User: The target is a 2-oxoglutarate oxidoreductase from TACK group archaea, possibly just one domain: MRREILLAGRGGQGILLLGHVLGIAAAKYGNLYVTGTEAYDAETRGGDSRADLIIADTEGELDYMKVRKADIALFMHPIQARKYSTLVAKDALVFIDSTFTYQDLPSSWKITSAPYTKLSEHVFSTPRIANMIALGHMVKVAGIVSPESIRQAIRTVVKKEWIEKDIEAFNYGMNIS
The starting design is a 63-residue minibinder: DLLDRLARFFKNAFSDAVEVTFTRDDGDNTPEYIVRFKDGRRLKLIIRQDGKTLTWAIPPLDQ

The predicted pose of the binder on its target:
């Protein structure tokens, strides 16, 4: 098993935290081999945020390179879905935040959508945990790692005051139909 | 300072480690860390910076 996972959105949507949570869940709690790449463009307003993960269960499937053709992609904003569309494999599982409107998405993508930002605002009274809702949805549909591994990673990597809310948001995302 | 942030992140993420050993990759002078946990499991951690891009890897352990 080898997965190339692309996570992207605007700055402030918690994309790098998602990469860290998913990476620790896979490596530390899932006993998988992981390469993570993250890039910061925090100096521009509405800046780009991207995290790449390559996750494998065998040695020969791992390298230190960026995602080339993502098997799974999460786009928290339409700008990044357009910007990185050429890095997404044919028939990839693609998760989009339907709070926003998307134009001209490739027909080959297997799109799963939910309004993660709107749900974060309406259910949790803050837009700031939309990333964990999206992660829950993605883990349910794509399976990447066990939900228990994600919850353990959240307890490990998230600030103490946010752990309970992030786990609650993740569980909520797991139950999106 | 991005590298220091990522190193602190992994230090916290592996704070339950019983042993951390530093090694160096002869090929490109990149630091490598072997992390051992109480149950005997080991992980190798490699962190690299290339401009504004940070790469971290937990590859298989080969002795």
């Amino acid at each position: 098993m080898r997965r190339e996972i692309l996570l992207a959105g605007r700055g402030g949507q918690g994309i790098l935290l998602l990469g860290h949570v998913l990476g620790i869940a896979a490596a530390k709690y899932g006993n998988l081999y992981v390469t993570g790449t993250e890039a910061y463009d925090a100096e521009t307003r509405g800046g780009d945020s991207r995290a790449d993960l390559i996750i494998a269960d065998t040695e020969g499937e791992l390298d230190y390179m960026k995602v080339r053709k993502a098997d799974i992609a999460l786009f928290m904003h339409p700008i990044q879905a357009r910007k990185y569309s050429t890095l997404v494999a044919k028939d990839a599982l693609v998760f989009i935040d339907s709070t926003f409107t998307y134009q001209d998405l490739p027909s080959s993508w297997k799109i799963t959508s939910a309004p993660y930002t709107k749900l974060s605002e309406h259910v949790f009274s803050t837009p700031r945990i939309a990333n964990m809702i999206a992660l829950g949805h993605m883990v349910k549909v794509a399976g990447i790692v066990s939900p228990e591994s994600i919850r353990q990673a959240i307890r490990t990597v998230v600030k103490k005051e946010w752990i309970e809310k992030d786990i609650e948001a993740f569980n909520y995302g797991m139950n999106i139909s | 300072d991005l590298l220091d942030r990522l190193a602190r992140f992994f230090k916290n993420a592996f704070s339950d480690a019983v042993e951390v050993t530093f090694t160096r990759d002869d090929g490109d002078n990149t630091p490598e860390y072997i992390v051992r946990f109480k149950d005997g499991r080991r992980l190798k951690l490699i962190i690299r910076q290339d401009g504004k891009t940070l790469t971290w890897a937990i590859p298989p352990l080969d002795q």
Where do they meet?

Advisor: The binder's fourth strand pairs with a target strand running from Val34 to Glu38. Its first helix and the following loop lie against a target helix bearing His20, Ile24, Ala27 and Lys28. All structures and binding changes here come from computation, not measurement.

User: Binder Ile58 rests against target Ala27 and forms a backbone hydrogen bond with target Val34. Does lysine in its place make the binder stickier?

Advisor: No, it is predicted to be far less sticky, and no reliable bound arrangement emerges. A charge is probably poorly tolerated in this nonpolar spot. The starting design remains the running best.

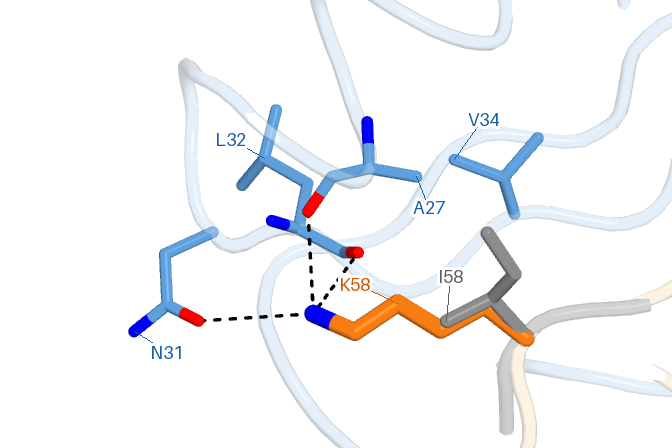
Lysine in place of binder Ile58 near target Ala27 and Val34, with the old side chain gray, the new one orange and target residues blue. Here and below, any dashes link polar atoms that lie close in one sampled model; the discussion ignores those that don't recur across predictions.

User: Binder Phe9 touches target His20, Ile24 and Val157. Would valine there be a gain or a loss?

Advisor: Neither, by prediction, so it is not kept. Valine reaches only His20, which binder Leu6 now also meets, perhaps compensating for the missing ring.

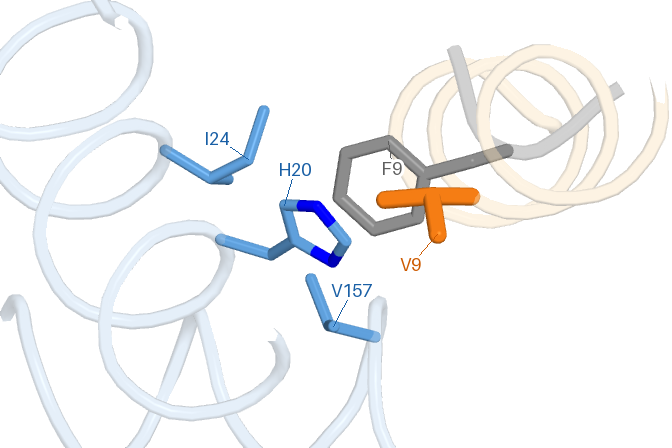
Valine in place of binder Phe9, with target His20, Ile24 and Val157.

User: Binder Leu54 pairs its backbone with target Glu38 and leans on target Tyr40. With valine there, does the binder hold on as well?

Advisor: Yes, and even better in the prediction, making this the running best. The backbone bond stays, but the Tyr40 contact goes, as does a hydrogen bond from binder Arg41 to target Asn31. The contacts don't explain the gain, though valine's preference for strands might contribute.

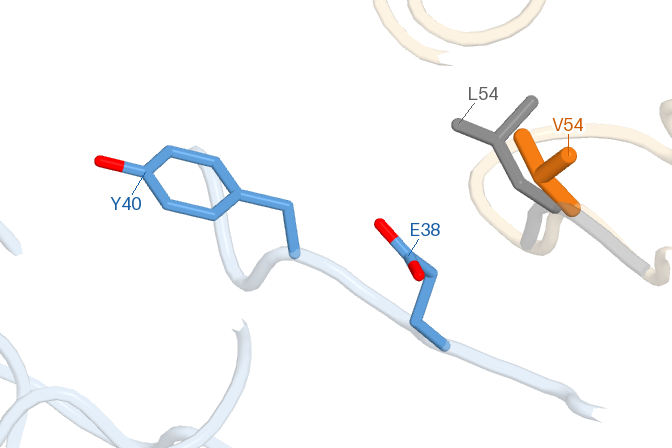
Valine in place of binder Leu54, with target Glu38 and Tyr40.

User: The next trial puts glutamate in place of Arg5, valine in place of Phe9, and leucine in place of both Ile58 and Pro59. Arg5 has no stable contact, Phe9 and Ile58 sit as described, and Pro59 grazes target Tyr33, Leu62 and Tyr64. Is this stickier?

Advisor: Yes, it is predicted to be stickier, and all four carry forward. Binder Leu58 keeps isoleucine's contacts, Leu59 settles against target Tyr33, Val9 meets target His20 and Val157, and Glu5 makes no lasting contact. Binder Leu2, Leu43 and Pro60 gain contacts with target Ala39, Lys28 and Asn31, respectively. Removing a proline may relax the pairing strand, but no single substitution can take the credit.

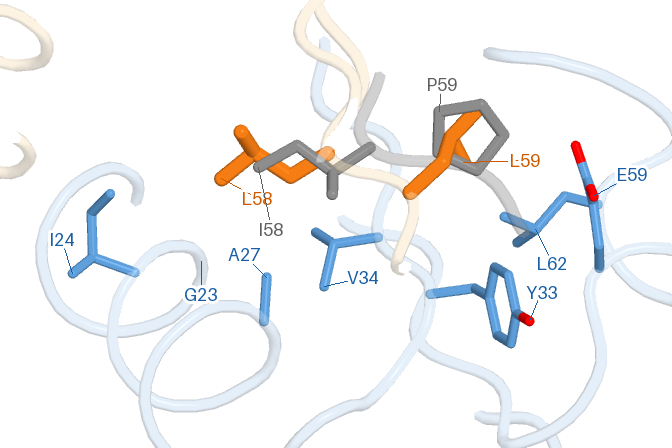
Leucines in place of binder Ile58 and Pro59, with target Ala27, Tyr33 and Val34.

User: Binder Phe14 lies against target Ile24 and Lys28, Phe37 against Lys28, and Gln63 hydrogen-bonds to the backbone of target Asn31. Would serine in place of Phe14, histidine in place of Phe37 and tyrosine in place of Gln63 be a gain or a loss?

Advisor: A large predicted loss, so the running best stands. His37 still meets Lys28, but Ser14 only brushes it and leaves Ile24, while Tyr63 loses the hydrogen bond. Reduced nonpolar cover on the target helix is a plausible cause, though the three effects cannot be separated.

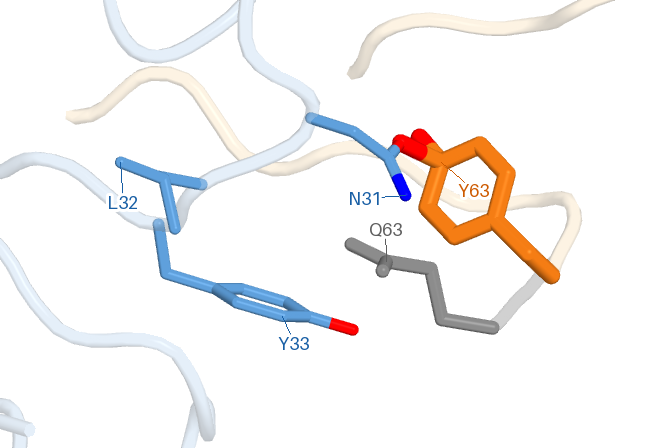
Tyrosine in place of binder Gln63, with target Asn31, Leu32 and Tyr33.

User: Binder Asn12 just skims target Thr156. Does a threonine variant hold on as well?

Advisor: Yes, just as well by prediction, and it is not adopted. Threonine is equally marginal there, suggesting that neither side chain contributes much.

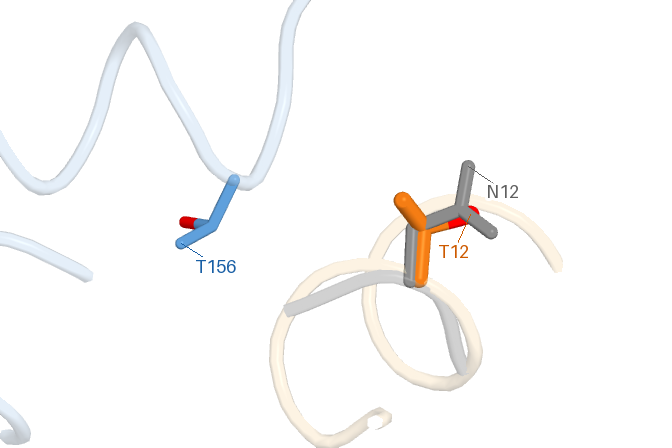
Threonine in place of binder Asn12, with target Thr156.

User: In the running best, binder Lys52 forms a salt bridge with target Glu43. Does glutamate in its place make the binder stickier?

Advisor: No, the prediction is about equally sticky, so lysine stays. The bridge disappears, and glutamate only grazes target Glu38, Ala39 and Tyr40. Salt bridges exposed to water often add little, which may apply here.

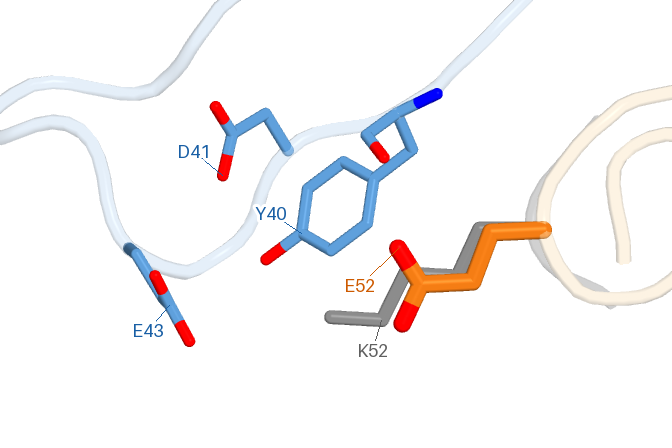
Glutamate in place of binder Lys52, with target Tyr40, Asp41 and Glu43.

User: Binder Leu59 rests on target Tyr33. Would methionine there be a gain or a loss?

Advisor: Neither is predicted, and leucine stays. Methionine keeps Tyr33 and also reaches target Leu62, an extension that appears to be worth little.

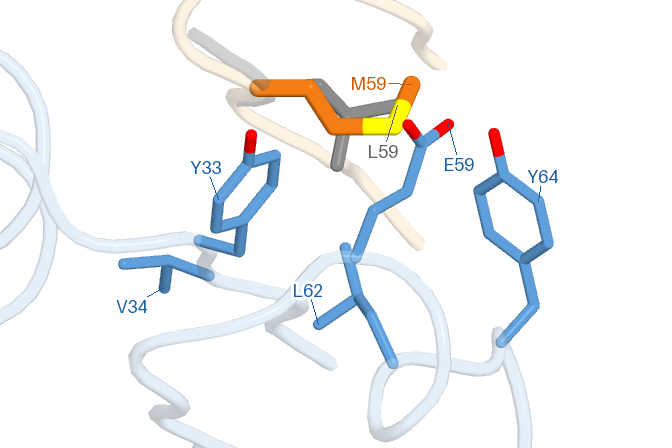
Methionine in place of binder Leu59, with target Tyr33 and Leu62.

User: Binder Val54 makes only its backbone bond with target Glu38. With leucine restored, does the binder hold on as well?

Advisor: Yes, just as well in the model, so valine remains. Leucine keeps the bond and adds side-chain contact with Glu38. Binder Trp56 gains a hydrogen bond to Glu38 but leaves target Leu53, and binder Leu2 leaves target Ala39. Valine's earlier advantage seems to depend on the surrounding sequence.

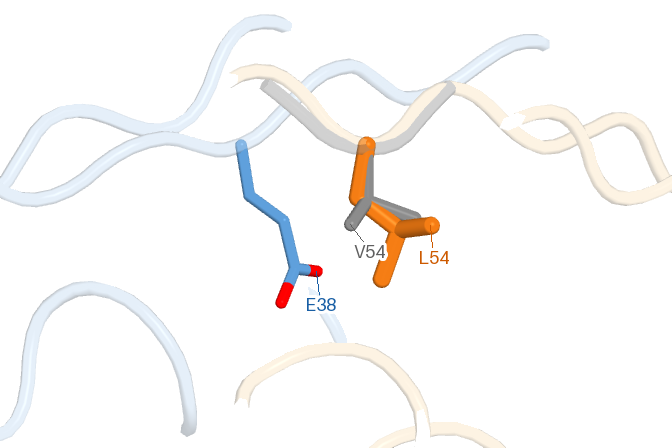
Leucine in place of binder Val54, with target Glu38.

User: Binder Trp56 nestles against target Gly23, Val34, Gly36 and Leu53, pairing its backbone with Gly36. Does tyrosine there make the binder stickier?

Advisor: No, it is computed to be about equally sticky and is not kept. Tyrosine retains only the Gly36 contact and backbone bond. Glycine leaves a flat surface open, which either ring may cover adequately.

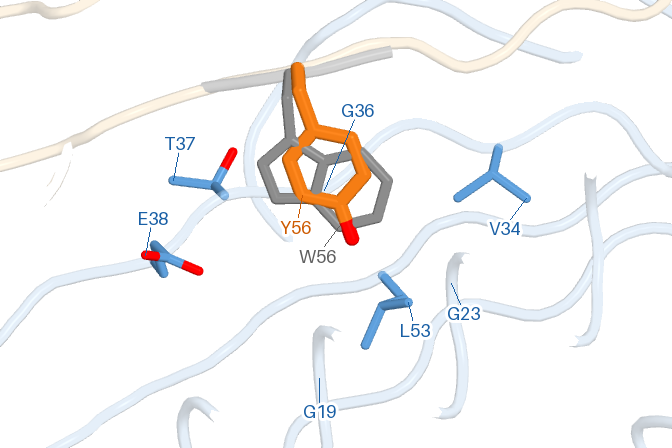
Tyrosine in place of binder Trp56, with target Gly23, Val34, Gly36 and Leu53.

User: Would leucine in place of that same Trp56 be a gain or a loss?

Advisor: A predicted loss, so tryptophan stays. Leucine keeps the same contacts as tyrosine, and binder Thr53 and Thr55 now press against target Thr37. The contacts alone don't explain the drop, but a flat ring may fit over Gly36 better than a branched chain.

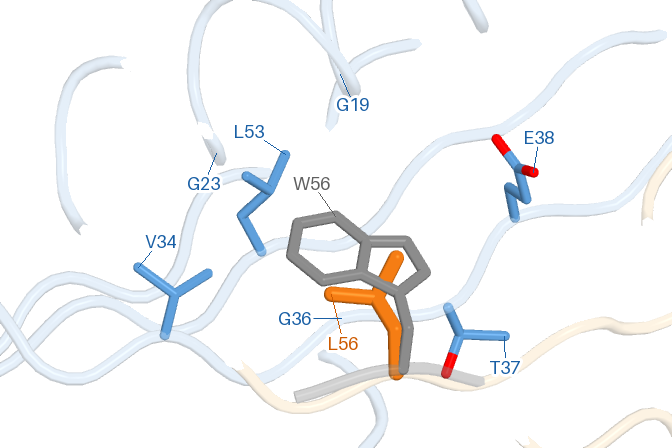
Leucine in place of binder Trp56, with target Gly23, Val34, Gly36 and Leu53.

User: With phenylalanine in place of binder Leu59, which lies on target Tyr33, does the binder hold on as well?

Advisor: Yes, just as well by prediction, and the running best is unchanged. The ring touches target Tyr33, Thr35, Glu59 and Leu62. As with methionine, reaching beyond Tyr33 seems to add little.

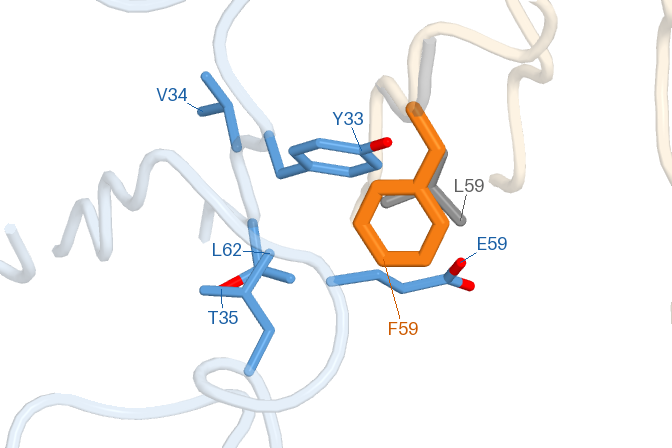
Phenylalanine in place of binder Leu59, with target Tyr33, Thr35, Glu59 and Leu62.

User: Binder Asn12 skims target Thr156, Leu43 lies against target Lys28, and Val54 pairs with target Glu38. Do histidine in place of Asn12, aspartate in place of Leu43 and serine in place of Val54 make it stickier?

Advisor: No, it is predicted to be less sticky, and the set is dropped. His12 sits against Thr156 and Ser54 keeps the backbone bond, but Asp43 hardly reaches Lys28 despite their opposite charges. Lost nonpolar contact or less stable binder strands could be responsible.

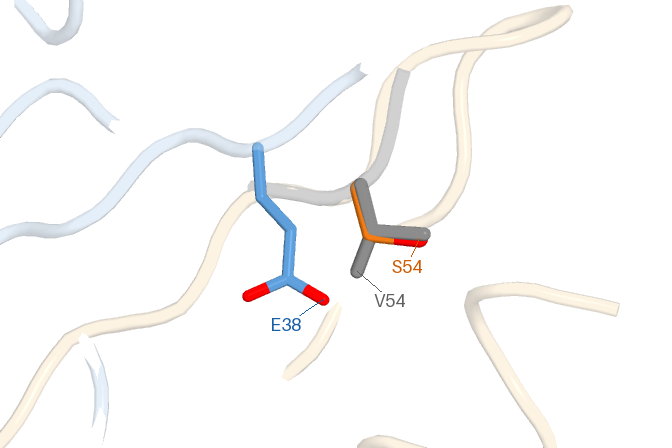
Serine in place of binder Val54, with target Glu38.

User: Binder Phe10 touches target Ile24, Asp16 forms a salt bridge with target Lys28, and Leu59 rests on target Tyr33. Would tyrosine in place of Phe10, serine in place of Asp16 and isoleucine in place of Leu59 be a gain or a loss?

Advisor: A large loss is predicted, so none is kept. Tyr10 holds Ile24 and takes up target His20, which binder Leu6 and Val9 leave. Ile59 keeps Tyr33, while Ser16 loses the bridge and only brushes target Thr156. The missing bridge and the added hydroxyl near Ile24 are both suspects, but neither is tested alone.

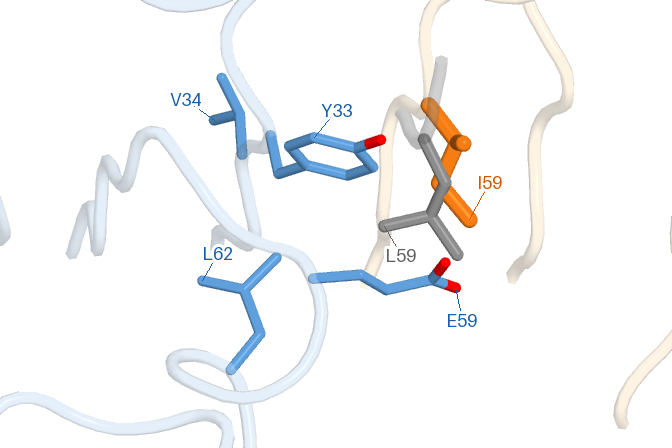
Isoleucine in place of binder Leu59, with target Tyr33, Val34, Glu59 and Leu62.

User: Binder Leu43 meets target Lys28, Lys52 bridges to target Glu43, and Thr53 lightly touches target Thr37 and nearby residues. With methionine in place of Leu43, arginine in place of Lys52 and asparagine in place of Thr53, does it hold on as well?

Advisor: Yes, just as well in the prediction, and the running best stands. Met43 shifts to target Ala27, Asn53 lies against Thr37, and Arg52 grazes target Tyr40 to Ala42 without the bridge. That bridge again looks dispensable.

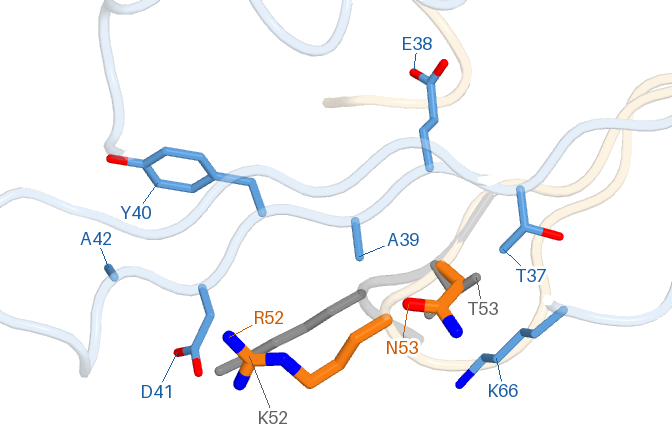
Arginine in place of binder Lys52 and asparagine in place of Thr53, with target Thr37 through Ala42.

User: Binder Ala13 touches target Ile24, and its backbone hydrogen-bonds to target Lys28. Phe22 has no stable contact, and Trp56 covers target Gly36 and its surroundings. Do methionine in place of Ala13, leucine in place of Phe22 and tyrosine in place of Trp56 make it stickier?

Advisor: Yes, it is predicted to be stickier and becomes the running best. Met13 spans target His20 and Ile24, though the Lys28 bond goes and binder Leu6 and Val9 leave His20. Binder Ser15 and Asp16 now engage target Thr156, Tyr56 keeps Gly36, and Leu22 has no steady contact. Tyrosine alone is neutral, so methionine's reach is a plausible contributor, though it is not isolated.

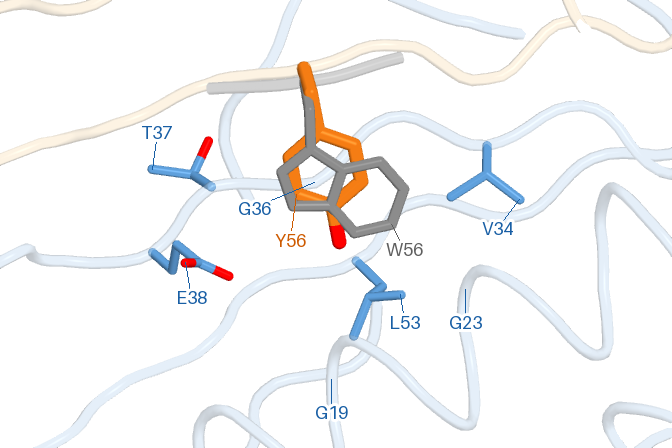
Tyrosine in place of binder Trp56, with target Gly23, Val34, Gly36 and Leu53.

User: Which design is best overall?

Advisor: That one, with a confidently modelled interface and far better predicted binding than the start: DLLDELARVFKNMFSDAVEVTLTRDDGDNTPEYIVRFKDGRRLKLIIRQDGKTVTYALLPLDQ

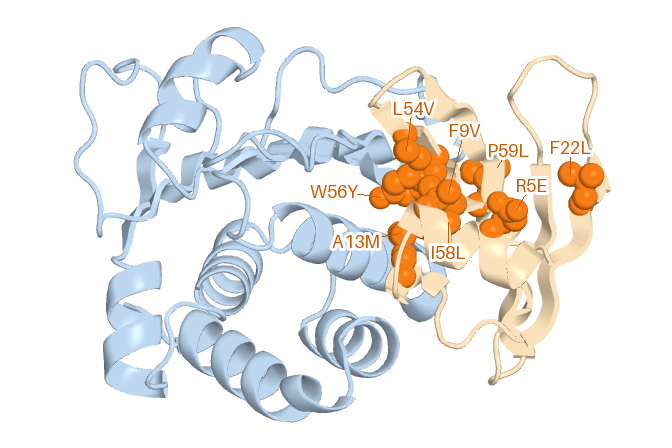
The final complex, with the target pale blue, the binder pale orange and side chains that differ from the start as orange spheres.

User: What does this target want from a binder?

Advisor: The predictions favor a strand whose positions 54, 56 and 58 pair with the backbone of target Glu38, Gly36 and Val34. Binder position 56 prefers an aromatic ring, 58 takes leucine or isoleucine beside target Ala27, and 54 takes valine or leucine. At 59, leucine, methionine and phenylalanine all suit target Tyr33.

On the target helix, they favor nonpolar cover for His20, Ile24 and Lys28, supplied by binder Met13, Phe14, Phe37 and Leu43, with binder Asp16 countering the lysine's charge. That evidence is less certain because it comes from grouped substitutions. Binder positions 9, 12 and 52 tolerate the single changes tried.

The predictions argue against lysine at 58 and leucine at 56 and, more tentatively, against small polar residues at 14 and 43 or losing the salt bridge to target Lys28.